Binder variants against a PIN domain-containing protein from Methylobacterium

Target, the Methylobacterium PIN domain-containing protein: MIGIDTNVLLRYALDDDTGQSPRAETLLESQDRSAEPAFVNLVVLIEFVWTLTRQDGFRKADVIAMLDALLASRVIMLADRSAVAAAVEAWRTGKAGFQDYLIGCLNQERGLRTTFTFDAVAAKHPSFSPMPA

Starting minibinder: SPLADLLVEALVDEIEELVEAAGGDPDALPKIRGTIIQRIFKLRMMYGADEELRIALKEVAERVAARMEEIFEEVEEAAAQ

Modelled complex:
Amino acid sequence: MIGIDTNVLLRYALDDDTGQSPRAETLLESQDRSAEPAFVNLVVLIEFVWTLTRQDGFRKADVIAMLDALLASRVIMLADRSAVAAAVEAWRTGKAGFQDYLIGCLNQERGLRTTFTFDAVAAKHPSFSPMPA
Amino acid sequence: SPLADLLVEALVDEIEELVEAAGGDPDALPKIRGTIIQRIFKLRMMYGADEELRIALKEVAERVAARMEEIFEEVEEAAAQ
């Protein structure tokens, strides 16, 4: 099994580099999740989402659709897939950042009772609690 | 391929509809591009493991990108008059 970094995933998704994007495409599309999917860890996933949300032209709904596609992919294996899926569901309707929901969902899956936050928007999600006074 | 022709027609039709809905406003073009990139990404993630479909989807991506940039150039030129 191989891993890929953020730039490989971005070159594939954006198809924006005449030299590197075809090479990323060949690597990823030759993988089969049942045989040899490419591994994407949480650092890569967070950086991927952050980069797309800062690009002109990508709405939150577009980034969510791309995350849904990654979760359904047969050529990609995501780290902590269950927590990622839960974070995407929370982000779909929530107004905090994707990374906030990922923190909360990862901690919840580890059996933590709560994650404390100063972010009032994130605190609306059940995985968080507001900081004590 | 016949599948590629169908998908290109559908995606180009969507580009034209989105441009029309935006009133031909050049400021809408980045979001239209993002929508199309996202649609193609979804197709390639869902079907890219099948070699025949992967090849067809690569053809689709190339043809749609070329046609989209032609449409966008026309929109920008019209707005610059």

All structures and outcomes described here were predicted by computation, and none was measured in an experiment.

1. The first variant changed the starting binder from K to S at position 42 and L to M at position 53. The modelled interaction became much stronger, and this variant became the reference. Binder K42, on helix 2, had rested against target A69, whereas the small serine only grazed A65, M66 and A69. Nearby, binder M45 gained packing on target L70 and a backbone hydrogen bond to S73. Position 53 had no steady contact either way. Removing the long lysine may have let the helix settle closer, though neither mutation was tested alone.

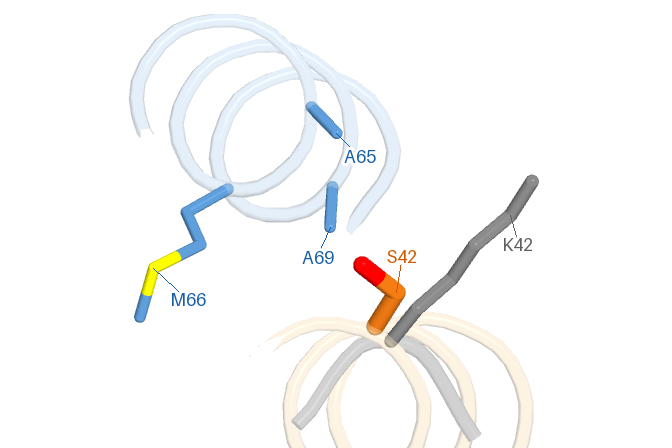
K to S at binder position 42, with the old side chain in gray, the new one in orange, and target A65, M66 and A69 in blue. These views use one predicted model apiece and draw its polar contacts as dashes; the description keeps to bonds found in a majority of the models.

2. S to N at position 42 was paired with K to I at position 58. This variant underperformed the reference by a wide margin in silico. It could not be placed reliably on the target, so its contacts were unknown. Isoleucine could not keep the salt bridge from binder K58 to target E25, and asparagine added bulk beside target A65, M66 and A69; either might have mattered.

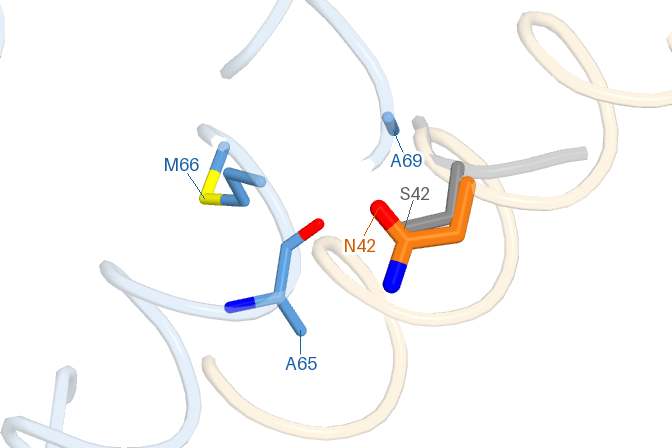
S to N at binder position 42, laid onto the earlier design's pose beside target A65, M66 and A69.

3. With R to Q at position 44 and M to V at position 45, the modelled interaction became far weaker, and no dependable binding arrangement emerged. In the reference, binder R44 formed salt bridges with target E25 and E29, while binder M45 lay against target Y12, A69, L70, S73 and I76. Glutamine removed the charge and valine shortened the hydrophobic reach, two effects this variant could not separate.

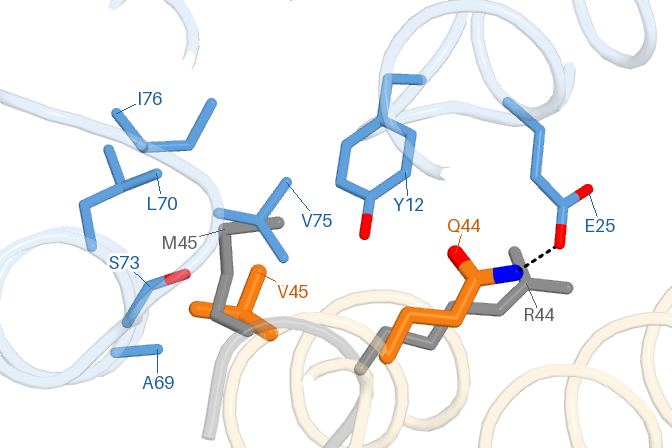
R to Q at binder position 44 and M to V at 45, with target Y12, E25, A69, L70, S73, V75 and I76.

4. M to V at position 45 was next combined with M to L at position 53. The variant outperformed the reference in silico and replaced it. Binder V45 kept only the packing on target A69 and the backbone hydrogen bond to S73. However, binder T35 and Q38 gained hydrogen bonds to target D62, and binder M46 settled against A69, although binder K58 lost its salt bridge. The smaller side chain plausibly allowed helix 2 to reseat. Valine was evidently tolerated, which pointed to the loss of R44 as the problem in variant 3.

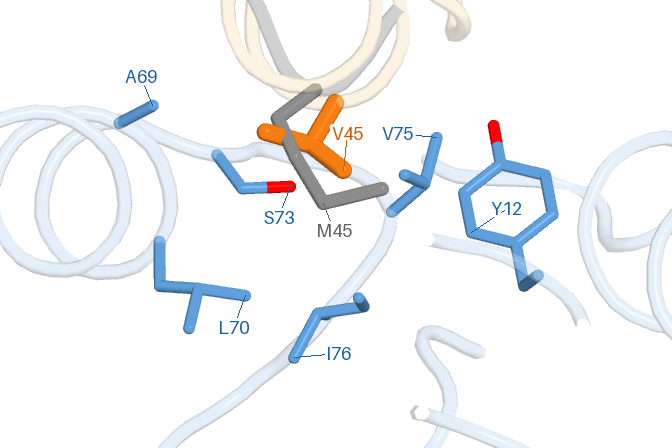
M to V at binder position 45, with target Y12, A69, L70, S73, V75 and I76.

5. Three mutations came together: P to Y at position 30, R to H at position 44 and M to F at position 46. The modelled interaction weakened sharply, leaving the binder's placement uncertain. Histidine, short and mostly neutral, was unlikely to replace arginine between target E25 and E29. The other new rings may also have crowded target G57 and A69.

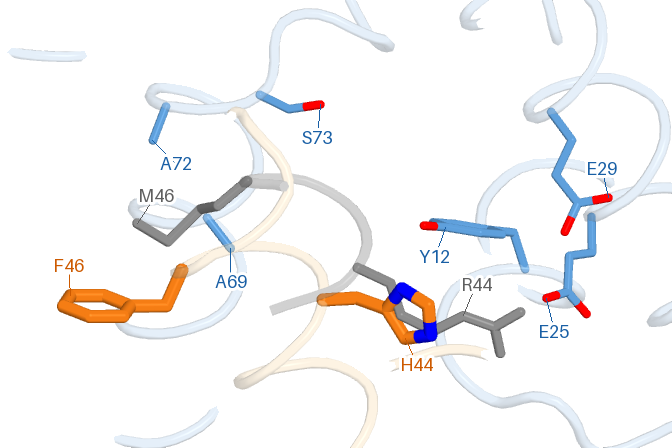
R to H at binder position 44 and M to F at 46, with target Y12, E25, E29, A69, A72 and S73.

6. This variant carried K to Y at position 31, I to K at position 37 and R to T at position 44. It greatly underperformed in silico. Binder T44 touched target Y12 but formed neither salt bridge. Binder K37 put a charge where isoleucine had packed against hydrophobic target L14 and F58, and hardly engaged them. Binder Y31 lay along the target loop at D56, G57 and R59 without lysine's hydrogen bond to the D56 backbone. Both hydrogen bonds to target D62 also vanished, leaving several possible causes.

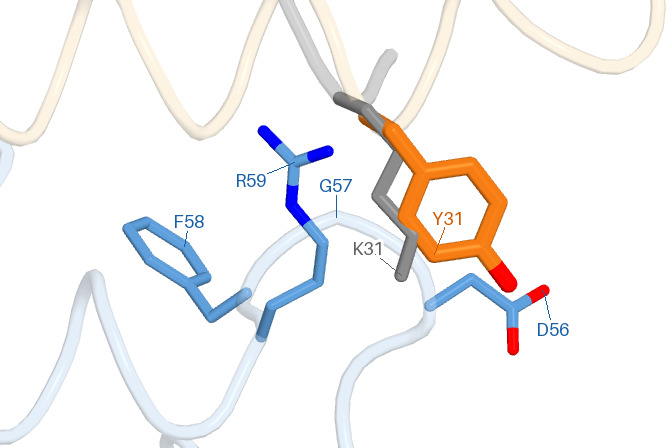
K to Y at binder position 31, with target D56, G57, F58 and R59.

7. M to S at position 46 and K to R at position 58 gave a weaker modelled interaction. Binder R58 made a salt bridge with target E25, where lysine had only packed, but binder S46 kept little of methionine's contact with target A69. The lost hydrophobic packing may have outweighed the added charge pair.

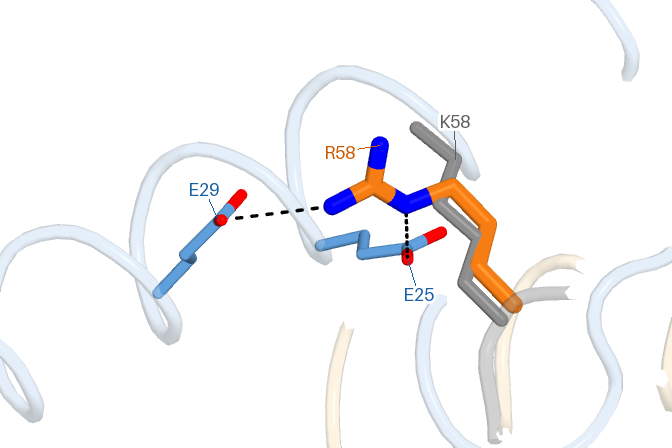
K to R at binder position 58, with target E25 and E29.

8. The next variant combined P to S at position 30, T to N at position 35 and A to K at position 65. The modelled interaction got stronger, and all three were carried into the new reference. Binder S30 hydrogen-bonded to the backbone of target G57, which proline had only brushed, and binder N35 preserved the hydrogen bond to target D62. On helix 3, where alanine had made no steady contact, binder K65 reached target D15 with a salt bridge and a hydrogen bond to its backbone. Either new link to a target loop could have contributed.

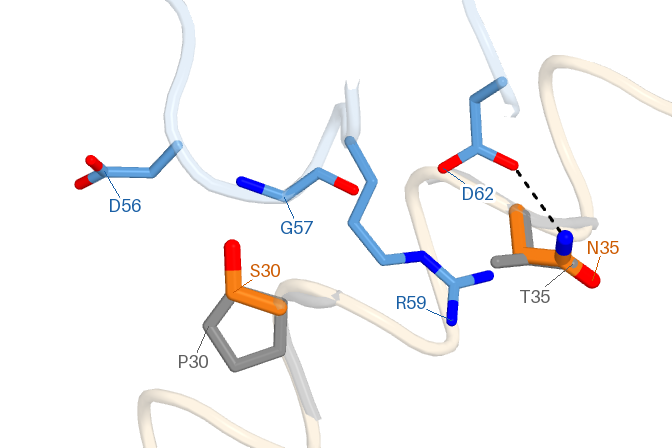
P to S at binder position 30 and T to N at 35, with target D56, G57, R59 and D62.

9. R to M at position 54 and K to R at position 58 left the modelled interaction essentially unchanged, so the reference stayed. Binder M54 still leaned on target E29 but lost arginine's hydrogen bond to that backbone and its contact with target Q31. Binder R58 bridged both target E25 and E29, where lysine had reached only E25. The gain and the loss may have cancelled.

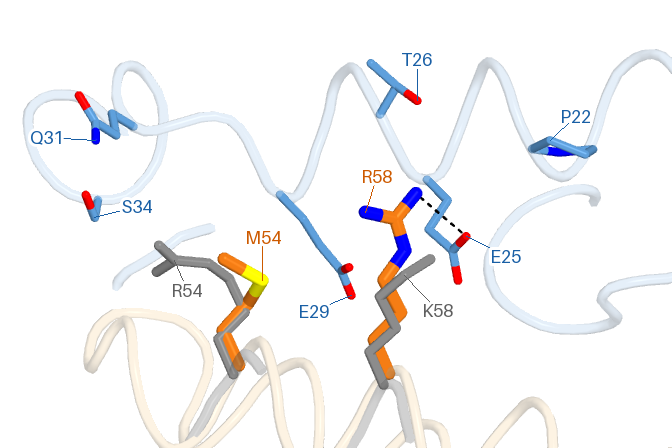
R to M at binder position 54 and K to R at 58, with target P22, E25, T26, E29, Q31 and S34.

10. A variant with Q to N at position 38 and R to Q at position 44 underperformed heavily in silico. One methylene shorter, binder N38 still touched target D62 and M66 but lost the hydrogen bond to D62 and the packing on target A65. Binder Q44 merely skimmed target Y12, with both salt bridges gone. Two polar anchors had thus been removed at once.

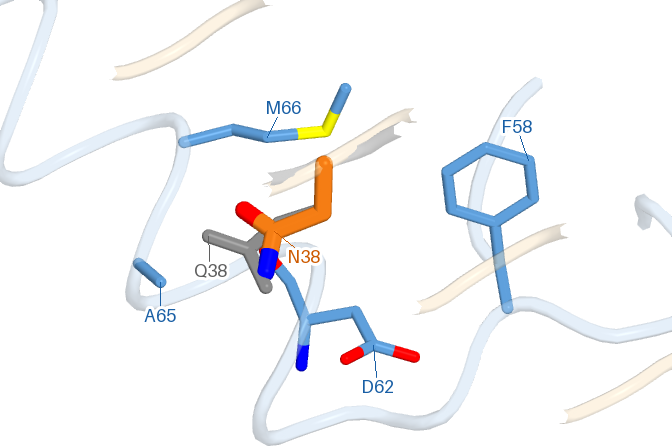
Q to N at binder position 38, with target F58, D62, A65 and M66.

11. Q to N at position 38 was then joined by K to E at position 65. The modelled interaction was much weaker, and no trustworthy complex was obtained. Glutamate put a negative charge where binder K65 had paired with target D15, so repulsion was a plausible cause, alongside the shorter reach of binder N38.

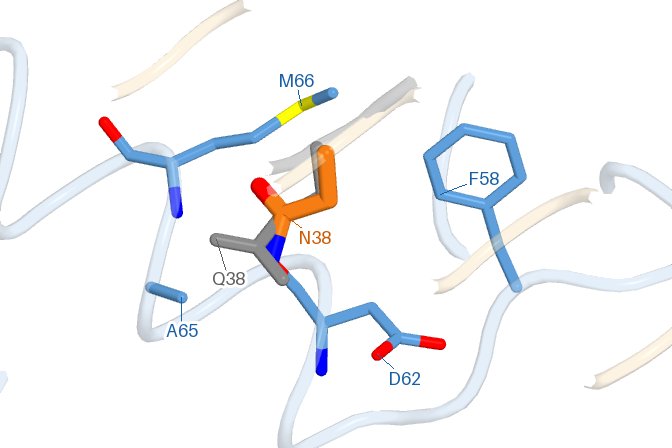
Q to N at binder position 38, beside target F58, D62, A65 and M66.

12. G to D at position 34 and Q to F at position 38 weakened the modelled interaction greatly. The binding geometry was unresolved, so only the old contacts offered clues. Binder G34 had sat close to target G57 and F58, perhaps leaving little room for a charged side chain. Phenylalanine could not reproduce the hydrogen bond from binder Q38 to target D62.

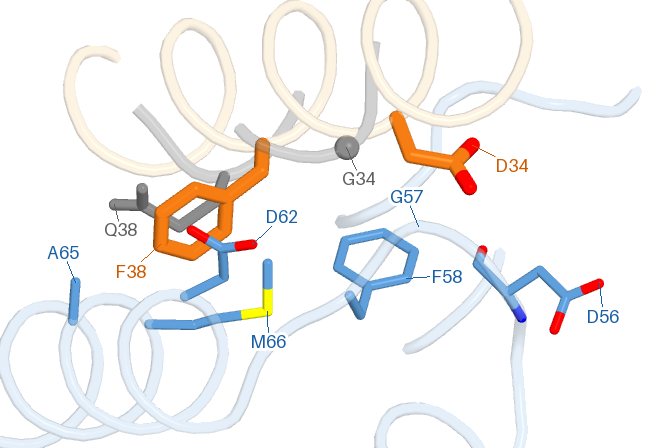
G to D at binder position 34 and Q to F at 38, with target D56, G57, F58, D62, A65 and M66.

13. Here the mutations were S to H at position 30, R to K at position 44 and A to L at position 49. In silico, the variant fell far below the reference. Binder K44 kept the charge but bridged only target E25, and binder H30 lost the hydrogen bond to target G57. Binder L49 moved its backbone hydrogen bond from target S34 to D32 and packed against D32 and R74. These new contacts apparently did not offset the losses, which included the salt bridge of binder K58.

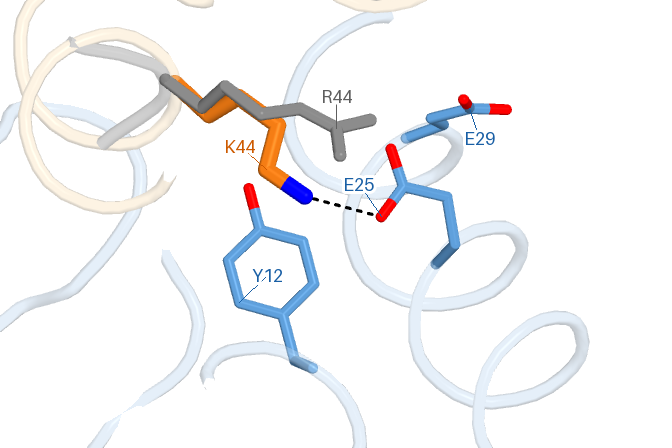
R to K at binder position 44, with target Y12, E25 and E29.

14. F to I at position 41 came with K to Y at position 58. A far weaker modelled interaction resulted, without a credible placement. Binder F41 had filled a hydrophobic patch formed by target Y12, A13, F48, M66 and L70, which the smaller, branched isoleucine probably could not span. Tyrosine also removed a charge partner for target E25, so the loss could not be assigned to one position.

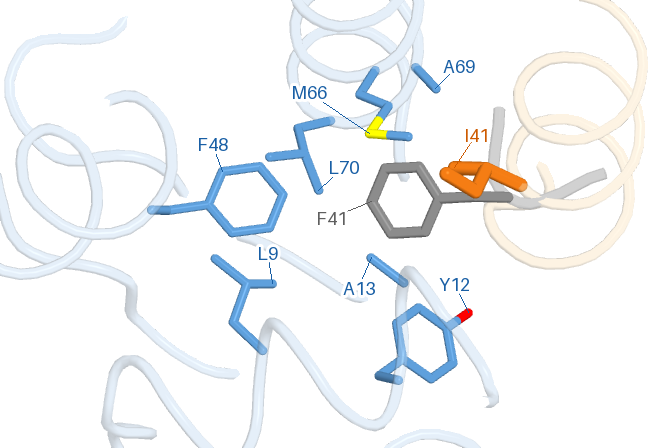
F to I at binder position 41, with target L9, Y12, A13, F48, M66, A69 and L70.

15. With K to S at position 31 and I to Y at position 37, the variant performed about level with the reference in silico and was not adopted. Binder S31, like the lysine, only grazed the target loop around G57. Binder Y37 kept the packing on target L14 but not F58, and binder K65 retained only its salt bridge to target D15. Unlike the lysine in variant 6, tyrosine may have offered enough nonpolar surface at position 37.

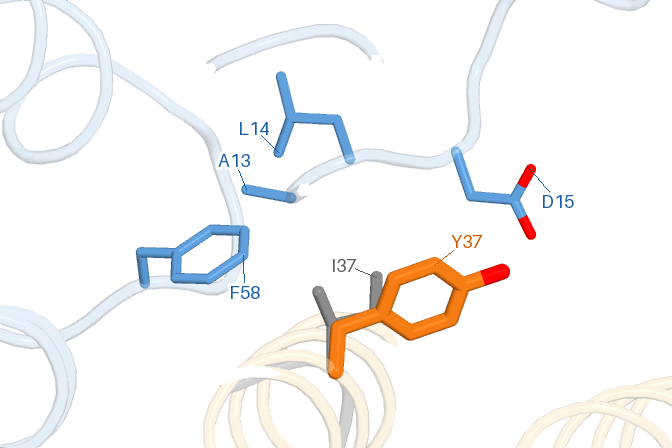
I to Y at binder position 37, with target A13, L14, D15 and F58.

16. V to I at position 19 and R to K at position 44 made the modelled interaction much weaker. Binder position 19, on helix 1, had no steady target contact before or after, making position 44 the likelier cause. Binder K44 packed against target Y12 and hydrogen-bonded to its backbone, but again bridged only E25, and binder K58 lost its own bridge to that glutamate. Charge alone seemed insufficient: arginine's broad guanidinium group had engaged two glutamates at once.

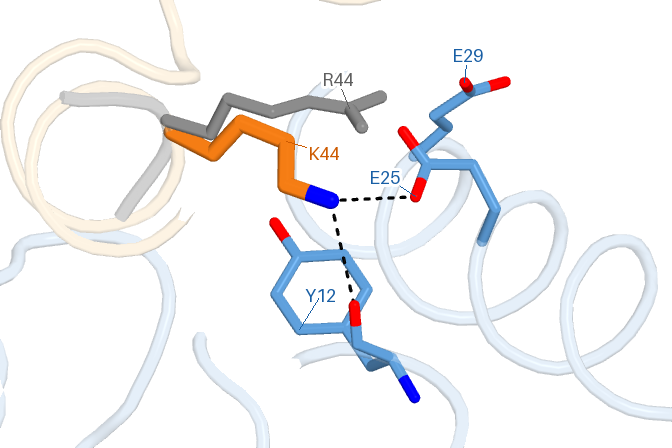
R to K at binder position 44, beside target Y12, E25 and E29.

17. This variant introduced K to R at position 31 and Q to R at position 38. It underperformed severely in silico. Binder R38 kept glutamine's packing and formed a salt bridge with target D62, but binder N35 lost its hydrogen bond to that aspartate. Binder R31, where lysine had lightly touched target G57, came close to the positive target R59. Repulsion and disrupted hydrogen bonding may have cost more than the salt bridge returned.

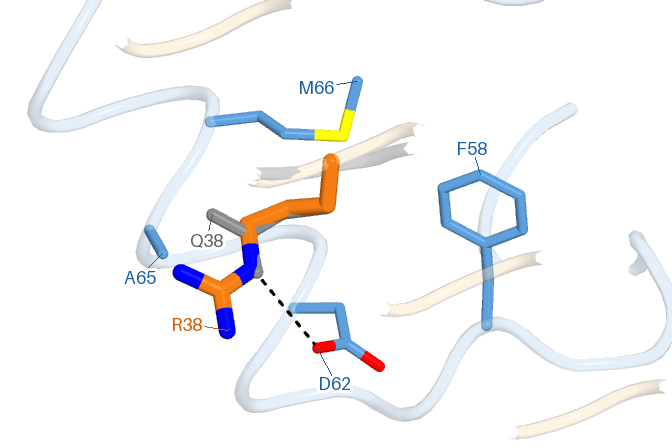
Q to R at binder position 38, with target F58, D62, A65 and M66.

The best design overall was variant 8, which far outperformed the start in silico and had a confidently predicted interface. It differed from the start by carrying S30, N35, S42, V45 and K65.

Final sequence: SPLADLLVEALVDEIEELVEAAGGDPDALSKIRGNIIQRIFSLRVMYGADEELRIALKEVAERVKARMEEIFEEVEEAAAQ

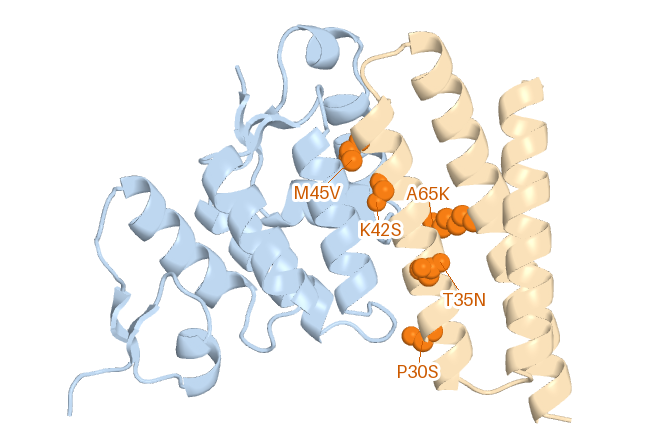
The whole final complex, with the target in pale blue, the binder in pale orange, and side chains that differ from the start as orange spheres.

The predictions favored a binder whose helix 2 set a hydrophobic centre between polar anchors. Binder F41 covered the target patch around Y12, M66 and L70, flanked by nonpolar packing from binder I37 on target L14 and F58 and from binder V45 and M46 on target A69. On one side, binder R44 bridged target E25 and E29; on the other, binder Q38 and N35 hydrogen-bonded to target D62. Every variant that replaced R44, Q38 or F41 fared far worse, though always with other mutations present. The better designs also had compact residues at binder positions 42 and 45, a serine at 30 reaching the target G57 backbone, and positive side chains on helix 3 facing target D15, E25 and E29.

The predictions disfavored variants with any tested substitute for binder R44, even lysine, or with a shorter, aromatic or charged residue at position 38. More tentatively, they argued against charge at binder positions 34 and 37, a small polar residue at 46, an uncharged residue at 58, and like charges facing target D15 or R59. An added salt bridge did not ensure a stronger modelled interaction when existing packing or hydrogen bonds were lost along with it.